# Designing a minibinder against a RelE/ParE family toxin

The target is a RelE/ParE family toxin, or possibly one domain of it, from a type II toxin-antitoxin system of an Omnitrophica bacterium. The site combines an exposed strand edge near the N-terminus with the adjoining helices, where hydrophobic side chains lie among charged ones.

Target sequence: MKSFEIVIQDSAIREMEVAYEWIADEAPMAATNWYNGCIDAVESLREFPKRCPLAPENEFFKPEIRQLLYGERNHAYRILFTIHKNSVHILHVRHGAMRWLGEEN

The starting minibinder has 70 residues: SLRFLRLFLRYLKNPEDRPLEFGRDEDGRPYVKTAKGLKILFDDEERYEEFKRLYEEFLREEEERRRRRR

Predicted complex (target, then binder):
Amino acid sequence: MKSFEIVIQDSAIREMEVAYEWIADEAPMAATNWYNGCIDAVESLREFPKRCPLAPENEFFKPEIRQLLYGERNHAYRILFTIHKNSVHILHVRHGAMRWLGEEN
Amino acid sequence: SLRFLRLFLRYLKNPEDRPLEFGRDEDGRPYVKTAKGLKILFDDEERYEEFKRLYEEFLREEEERRRRRR
């Protein structure tokens, strides 16, 4: 069974900070739980990262971009990542309510 | 904000997981890597240096807490 190295890009770290602070503004303990769970979800990609479907953004990008949903449906975050050789690169962590480029209001 | 960085250090619950490797990739970009191989790739030198200082402070605080429990 192949285990991948996880590399979190600073762009994703900054987005996790924003998400954490957004939740913490109303519920500090929930924000900490969210943060820990988010890291666990990222760590789960060490195994079978291709189980995650291609992200809608994939149509416009190389290499293939996949997404892992984390959280509840109305508070879900999209963990966007790519796979390169033996590494999973975490590119973004976006709130589910934030539209990907192809969706219009 | 240092809140994310403090939470990251607390996420590393086991003493065996707390040693961090600080380095640079082939493009010169600074990173930190956990004992389990999780790598964070920084795009800001000041954030990287600030995290290193926070890590050193975290280690001193943890050592002090262990001594108090004795």

The binder's third strand pairs with the target strand running from Glu5 to Gln9. Its first helix lies against target Ile13, Glu17, Tyr20, Tyr35 and Ile39, and its second reaches Asp10 and Arg14. All structures and binding changes here are computed, not measured in the lab. Substitutions always refer to the binder, and each candidate is made from the best design so far.

## 1. Phe42Ser + Asp44Leu

Phe42, in the binder's third strand, grazes target Asp10, while Asp44 in the following loop lies just within reach of Asp10 and Arg14. All told, this candidate is predicted to bind much more weakly, and the starting design stays.

No reliable binding arrangement emerges. Such marginal contacts hardly explain the loss, so one of these residues may support the binder's own fold.

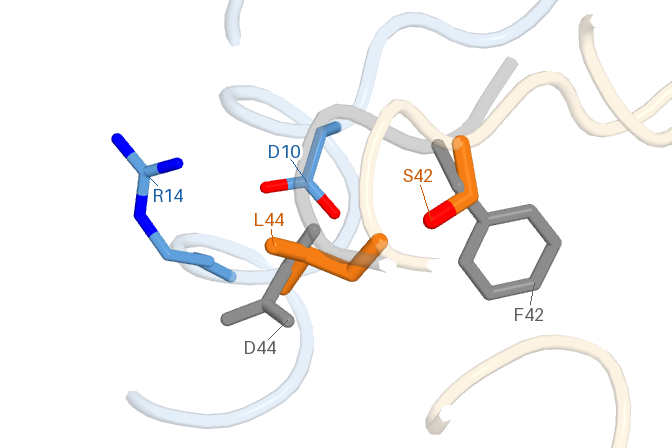
Phe42Ser and Asp44Leu near target Asp10 and Arg14, with old side chains gray, new ones orange and target residues blue. These views use one predicted model apiece and draw its polar contacts as dashes; the text counts only contacts that most of the models share.

## 2. Leu38Phe + Leu41Ile

Both leucines belong to the pairing strand. Leu38 rests on target Ile6 and Ile8, while Leu41 touches Val7 and makes main-chain hydrogen bonds with Ile8 and Asp10. Predicted affinity following these substitutions turns out lower, so neither is kept.

Phe38 retains the leucine's partners and adds target Glu43, and Ile41 preserves the pairing. The contacts offer no clear cause for the decline.

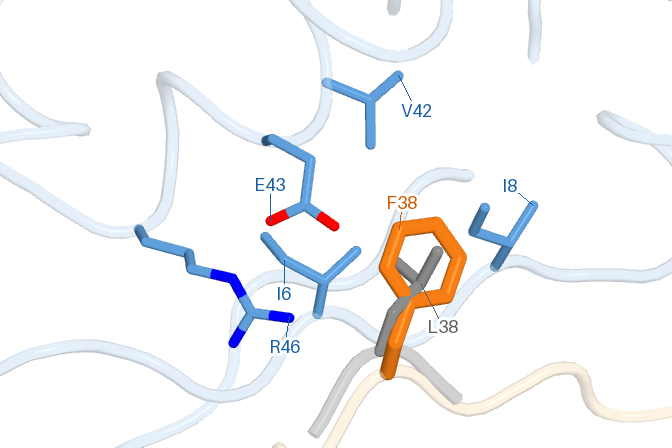
Leu38Phe beside target Ile6, Ile8, Val42, Glu43 and Arg46.

## 3. Phe4Gly + Ile40Val

Phe4, in the first helix, sits against target Ile13, Met16, Glu17 and Tyr35. Ile40, in the strand, also meets Ile13. Seemingly, the candidate's modelled affinity is far higher than that of the starting design, and it becomes the best design so far.

The Gly4 backbone hydrogen-bonds to target Glu17 and Tyr35, while Val40 only brushes Ile8 and Ile13. Binder Ser1 and Arg3 now engage Glu17, and Phe42 settles against Asp10. Removing the ring probably lets the helix approach more closely, although the valine may contribute too.

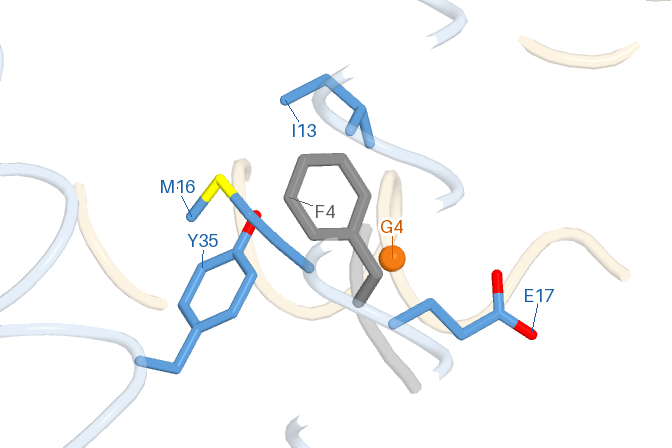
Phe4Gly among target Ile13, Met16, Glu17 and Tyr35.

## 4. Leu5Phe + Lys39Arg

Leu5 in the first helix contacts target Ile13. Lys39 pairs through its backbone with target Ile6 and Ile8, lies on Val7 and forms a salt bridge with Glu5. All told, the model has this candidate binding more weakly, and it is set aside.

Both new residues keep those contacts, but the Gly4 bond to target Glu17 disappears, as does the Phe42 contact with Asp10. The bulkier Phe5 may nudge the helix out of position.

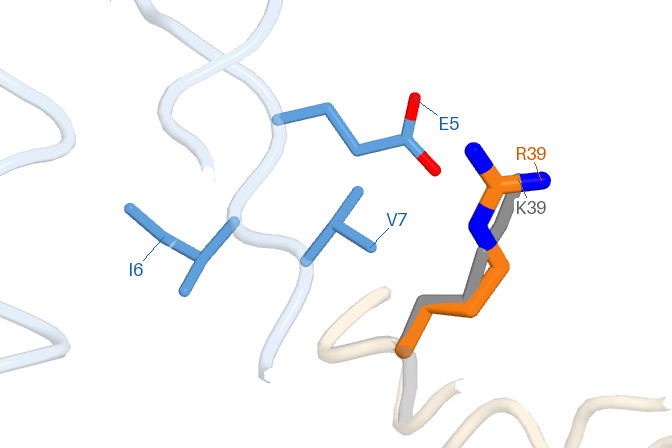
Lys39Arg alongside target Glu5, Ile6 and Val7.

## 5. Phe8Val + Phe42Asn

The backbone of helix residue Phe8 hydrogen-bonds to target Tyr35, and Phe42 leans on Asp10. Computed affinity after the pair turns out far lower, and both phenylalanines stay.

The binder docks differently, with Val8 on target Ile39 and Asn42 lacking a consistent partner. Either ring could be needed to hold the binder in shape, and this is the second steep loss involving a small polar residue at 42.

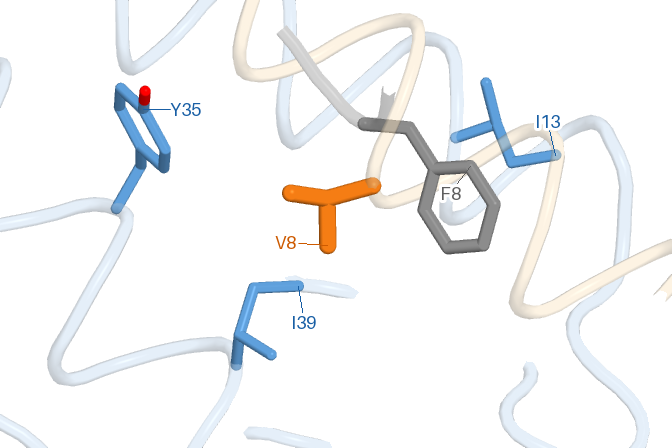
Phe8Val near target Ile13, Tyr35 and Ile39.

## 6. Gly37Ser + Arg47Asn

Gly37 opens the pairing strand, skimming target Glu5, Ile6 and Arg46. Arg47, in the second helix, forms a salt bridge with target Asp10 and lies against Arg14 despite their shared charge. Compared with the best design so far, predicted affinity is much lower, and the candidate is dropped.

Ser37 gains a backbone hydrogen bond to target Arg46, but Asn47 scarcely reaches Asp10, and the first helix loses contacts with Ile13, Tyr20 and Tyr35. The missing salt bridge is a plausible cause, as is reduced backbone freedom at 37.

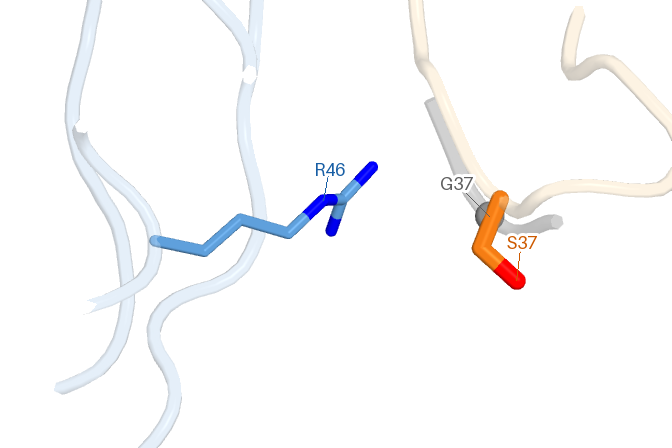
Gly37Ser next to target Arg46.

## 7. Arg3Leu + Tyr11Thr + Leu38Ile

In the first helix, Arg3 lies on target Glu17 and Tyr20 and forms a salt bridge with Glu21, while Tyr11 covers Asn36 and Ile39 and hydrogen-bonds to Asp40. Leu38 contacts target Ile6, Ile8 and Glu43. All told, this candidate is expected to bind more strongly, and it takes over as the best design so far.

Leu3 fits against target Glu17, Tyr20 and Glu21, Thr11 meets Tyr35, and Ile38 keeps the same neighbours. Binder Phe8 now reaches Ile39. Closer nonpolar packing may outweigh the lost polar bonds, but no single substitution can take the credit.

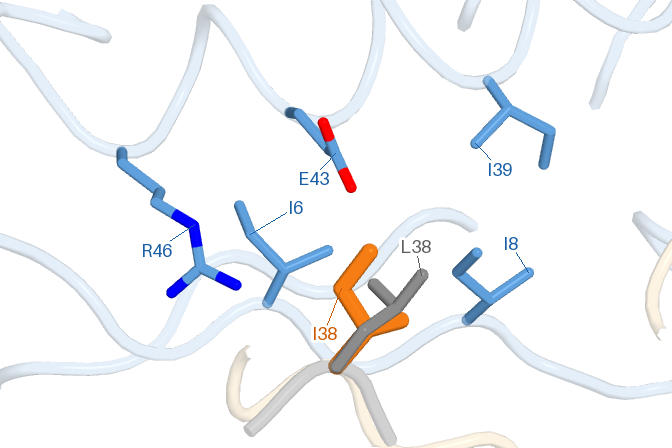
Leu38Ile beside target Ile6, Ile8, Ile39, Glu43 and Arg46.

## 8. Gly4Ser + Leu41Phe

Gly4 bonds through its backbone to target Glu17 and Tyr35, and Leu41 rests on Val7 within the strand pairing. Predicted affinity following these substitutions turns out much lower, so both are discarded.

Ser4 touches target Ile13 and hydrogen-bonds to Glu17 but gives up Tyr35, and binder Leu5 leaves Ile13. Phe41 keeps the leucine's contacts. Even a small side chain at 4 may crowd the helix, though the new ring could share the blame.

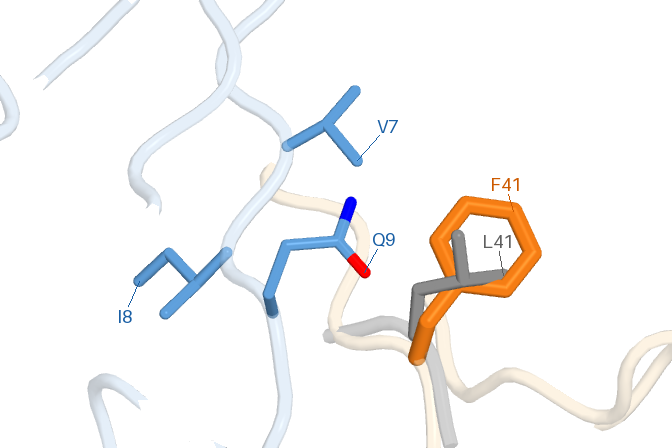
Leu41Phe over target Val7, Ile8 and Gln9.

## 9. Leu7Thr + Lys36Gln + Val40Ile

Leu7 in the first helix spans target Tyr20 and Tyr35. Lys36, in a loop, makes a backbone hydrogen bond to target Arg46, and Val40 lightly touches Ile8 and Ile13. Modelled affinity appears far lower than for the best design so far, which stands.

Gln36 keeps the backbone bond and Ile40 meets target Ile13, but Thr7 reaches only Tyr20. Binder Phe8 also loses its bond to Tyr35. Threonine is probably too short to bridge the two rings.

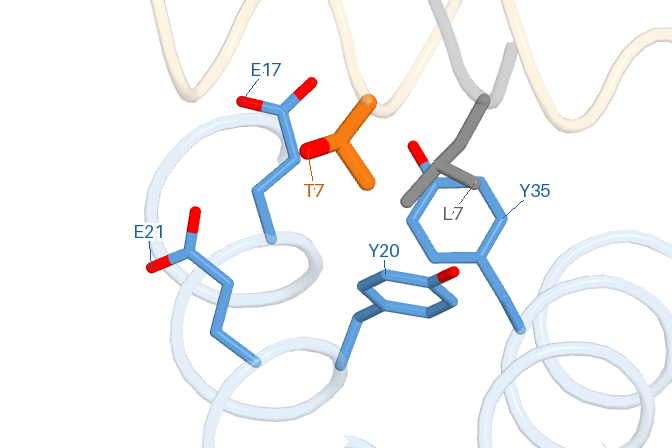
Leu7Thr near target Glu17, Tyr20, Glu21 and Tyr35.

## 10. Ile38Met + Lys39Arg

Ile38 sits on target Ile6, Ile8 and Glu43, while Lys39 supplies strand pairing and the Glu5 salt bridge. All told, the candidate is predicted to bind about as well as before, and it is not adopted.

All these contacts survive, and Arg39 also lies against target Glu5. A flexible hydrophobic chain at 38 and either long basic residue at 39 seem acceptable, which points toward Phe5 as the likelier problem in candidate 4.

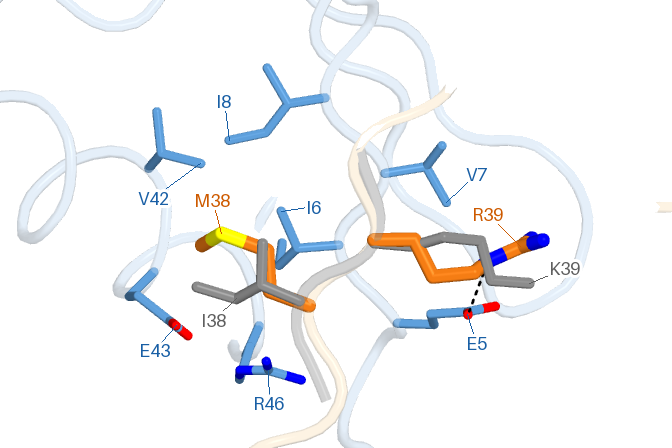
Ile38Met and Lys39Arg with target Glu5 to Ile8, Val42, Glu43 and Arg46.

## 11. Leu3Lys + Leu5Arg + Lys36Asp

Leu3 covers target Glu17, Tyr20 and Glu21, Leu5 meets Ile13, and the Lys36 backbone bonds to Arg46. Computed affinity with all three changes turns out far lower, and none is carried forward.

Asp36 keeps its bond, but Lys3 finds no lasting partner and Arg5 only grazes target Glu17. Binder Ser1 and Gly4 lose their hydrogen bonds. Despite the nearby glutamates, positive charge apparently cannot replace the packing of both leucines.

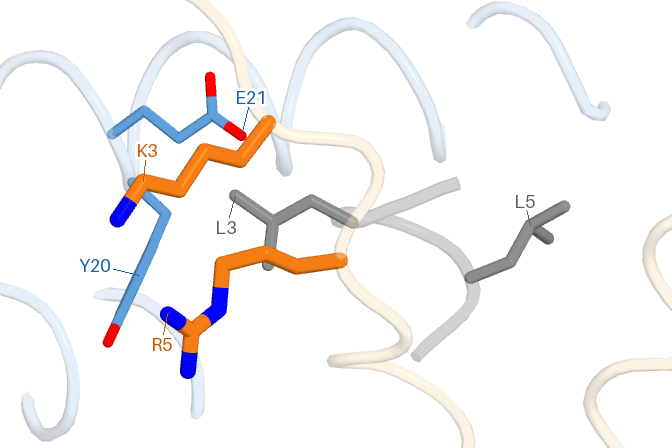
Leu3Lys and Leu5Arg near target Tyr20 and Glu21, with the old binder laid onto the new pose.

## 12. Leu3Thr + Phe8Tyr + Phe42Asp

Leu3 lies on target Glu17, Tyr20 and Glu21, Phe8 engages Tyr35 and Ile39, and Phe42 touches Asp10. Against the best design so far, predicted affinity seems much lower, and the candidate is rejected.

The binder cannot be placed with confidence, so any explanation is tentative. All three positions become more polar, and Asp42 would put a negative charge beside target Asp10.

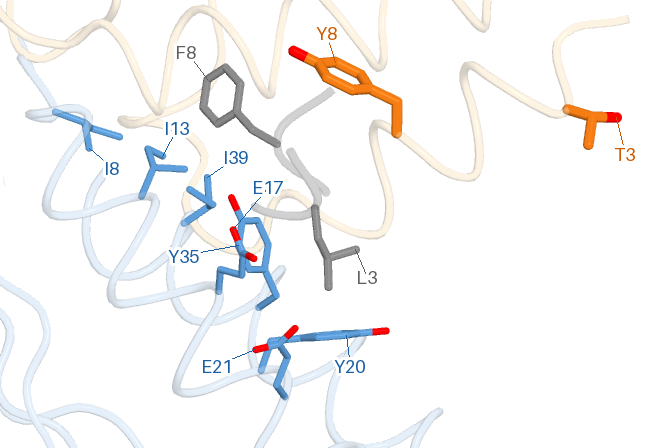
Leu3Thr and Phe8Tyr laid onto the earlier design's pose, near target Ile8, Ile13, Glu17, Tyr20, Glu21, Tyr35 and Ile39.

## 13. Leu41Glu + Arg47Met

Leu41 contacts target Val7 within the paired strand, and Arg47 engages Asp10 and Arg14. All told, the model has this candidate binding far more weakly, so it goes no further.

Glu41 keeps the pairing and adds a hydrogen bond to target Gln9, while Met47 hardly touches Asp10. As in candidate 6, the loss accompanies a broken salt bridge, although a carboxylate against Val7 may also be costly.

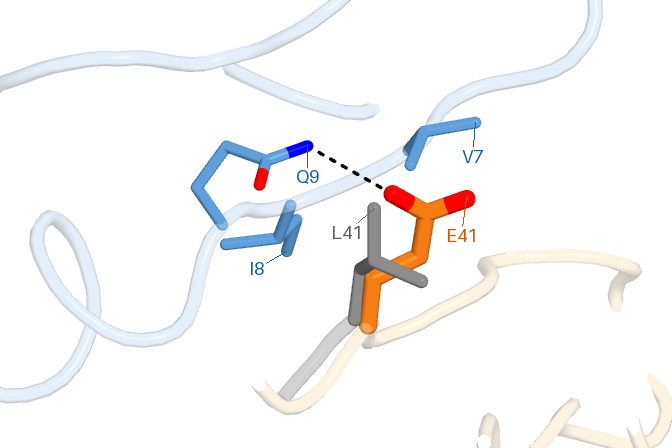
Leu41Glu beside target Val7, Ile8 and Gln9.

## 14. Leu7Val + Phe8Lys + Leu41Val

Leu7 bridges target Tyr20 and Tyr35, Phe8 meets Tyr35 and Ile39, and Leu41 rests on Val7. Expected affinity following these substitutions turns out much lower, leaving the best design so far unchanged.

Val41 preserves the strand contacts. The binder's new Val7 reaches only target Tyr20, Lys8 moves to Glu17 and Tyr35, and Leu3 leaves Glu17 and Tyr20. The helix appears to shift once its two hydrophobic anchors are altered.

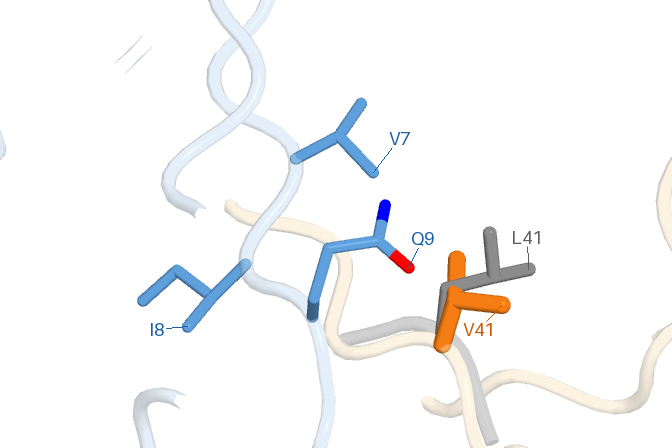
Leu41Val against target Val7, Ile8 and Gln9.

## 15. Leu7Tyr + Leu41Trp

Leu7 touches target Tyr20 and Tyr35, and Leu41 lies over target Val7. Seemingly, modelled affinity is far below that of the best design so far, and both leucines remain.

The aromatic replacements keep these partners, and Trp41 adds target His89. However, binder Leu3 loses Tyr20 and Phe8 loses its bond to Tyr35. Extra bulk at 7 may displace its neighbours, so reaching both tyrosines need not mean fitting well.

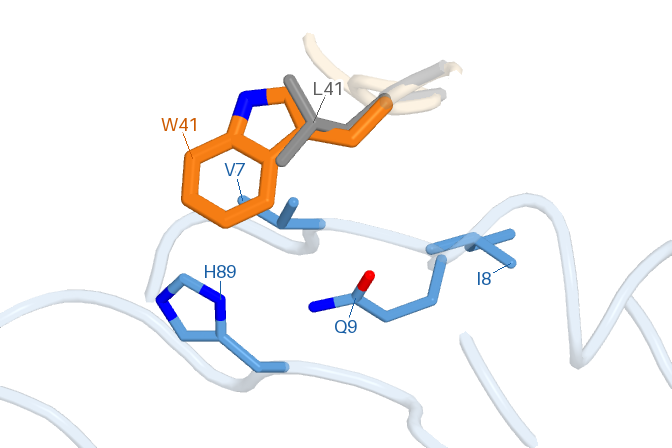
Leu41Trp with target Val7, Ile8, Gln9 and His89.

## 16. Leu3Glu + Leu7Asn

These leucines lie a helical turn apart and share target Tyr20, with Leu3 also on Glu17 and Glu21, and Leu7 on Tyr35. All told, the candidate is predicted to bind much more weakly and is set aside.

Glu3 barely reaches target Glu21. Asn7 keeps Tyr20 and hydrogen-bonds to Glu21, but leaves Tyr35. Charge repulsion and lost nonpolar surface probably outweigh the new bond.

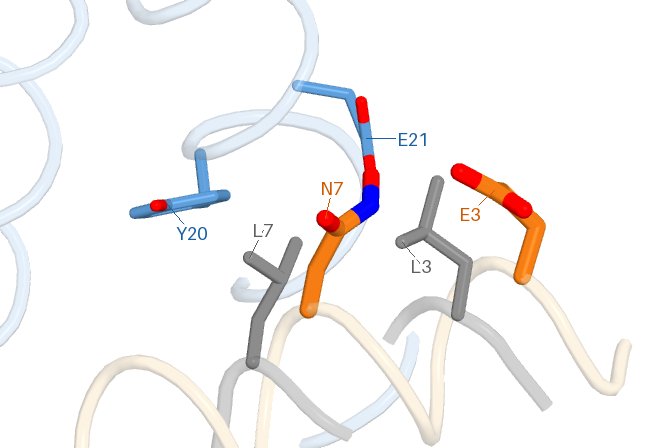
Leu3Glu and Leu7Asn near target Tyr20 and Glu21, with the old binder laid onto the new pose.

## 17. Gly4Lys + Phe8Met

Gly4 and Phe8 both make backbone hydrogen bonds to target Tyr35; Gly4 also bonds to Glu17, and Phe8 touches Ile39. Computed affinity after the two substitutions turns out far lower, and neither is retained.

Lys4 lies against target Glu17, Met8 just brushes Ile13, and binder Leu7 and Arg10 take up contact with Tyr35. This rearrangement fits the idea that a side chain at 4 obstructs close approach, though losing the ring at 8 may matter too.

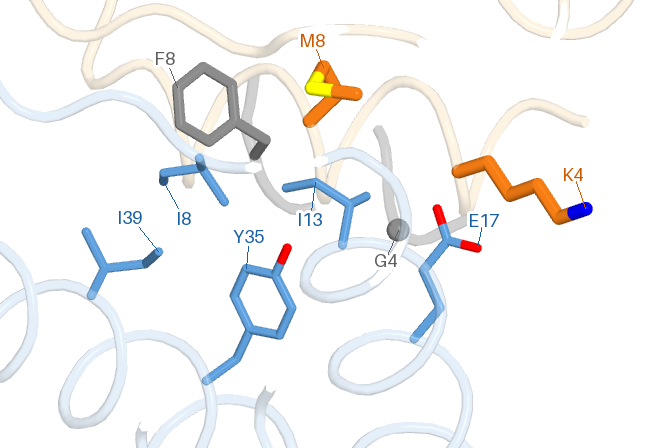
Gly4Lys and Phe8Met among target Ile8, Ile13, Glu17, Tyr35 and Ile39.

## 18. Lys39Gln + Leu41Pro

Both residues pair with the target backbone and touch its Val7, and Lys39 adds the Glu5 salt bridge. Predicted affinity appears lower than for the best design so far, which is kept.

Gln39 retains only its main-chain bonds. Pro41 still touches target Val7 but no longer pairs with Ile8 and Asp10, as expected of a residue lacking an amide hydrogen. The contacts do not explain why this costs less than several candidates with intact pairing.

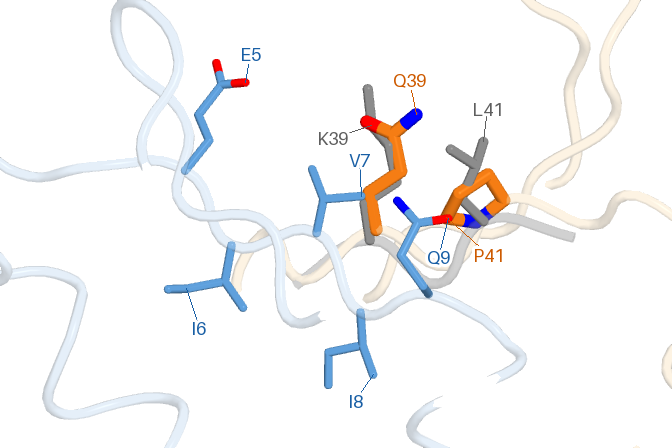
Lys39Gln and Leu41Pro along target Glu5, Ile6, Val7, Ile8 and Gln9.

## 19. Leu3Phe + Ile38Asp + Leu41Asn

Leu3 contacts target Glu17, Tyr20 and Glu21, Ile38 covers Ile6, Ile8 and Glu43, and Leu41 meets Val7. All told, this candidate is expected to bind far more weakly, and it is dropped.

Phe3 touches only target Tyr20. Asp38 bonds to the Ile6 backbone and forms a salt bridge with Arg46, while Asn41 keeps the pairing but leaves Val7. The new polar bonds probably fail to repay the hydrophobic packing lost along the strand.

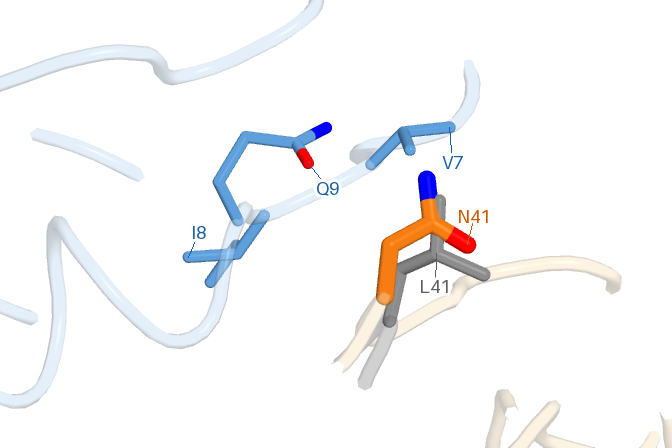
Leu41Asn beside target Val7, Ile8 and Gln9.

## The final design and what the target wants

The best design overall is candidate 7, which carries Arg3Leu + Phe4Gly + Tyr11Thr + Leu38Ile + Ile40Val. Its interface is modelled with confidence, and it is predicted to bind far more strongly than the starting design.

Final sequence: SLLGLRLFLRTLKNPEDRPLEFGRDEDGRPYVKTAKGIKVLFDDEERYEEFKRLYEEFLREEEERRRRRR

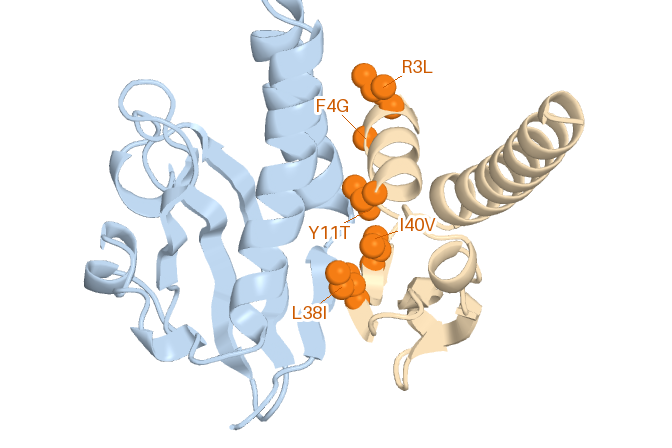
The final complex, with the target pale blue, the binder pale orange and side chains that differ from the start shown as orange spheres.

The predictions favor a first helix seated closely against the target's helices. Glycine at binder position 4 lets the backbone reach target Glu17 and Tyr35. Around it, leucines at 3, 5 and 7 cover Tyr20, Ile13 and Tyr35, Phe8 meets Ile39, and the small Thr11 rests on Tyr35.

Along the target's strand edge, they favor main-chain pairing through binder positions 39 and 41. Position 38 suits isoleucine or methionine against target Ile6 and Ile8, 39 suits lysine or arginine opposite Glu5, and 41 suits leucine over Val7. Phe42 and Arg47, both beside target Asp10, are worth keeping.

Since every candidate changes several residues, these preferences are inferences. The predictions argue against a side chain at 4, shorter or aromatic residues at 7, polar residues at 42 and loss of the positive charge at 47. They also discourage giving up the hydrophobic anchors at 7, 38 and 41 for an extra hydrogen bond or salt bridge.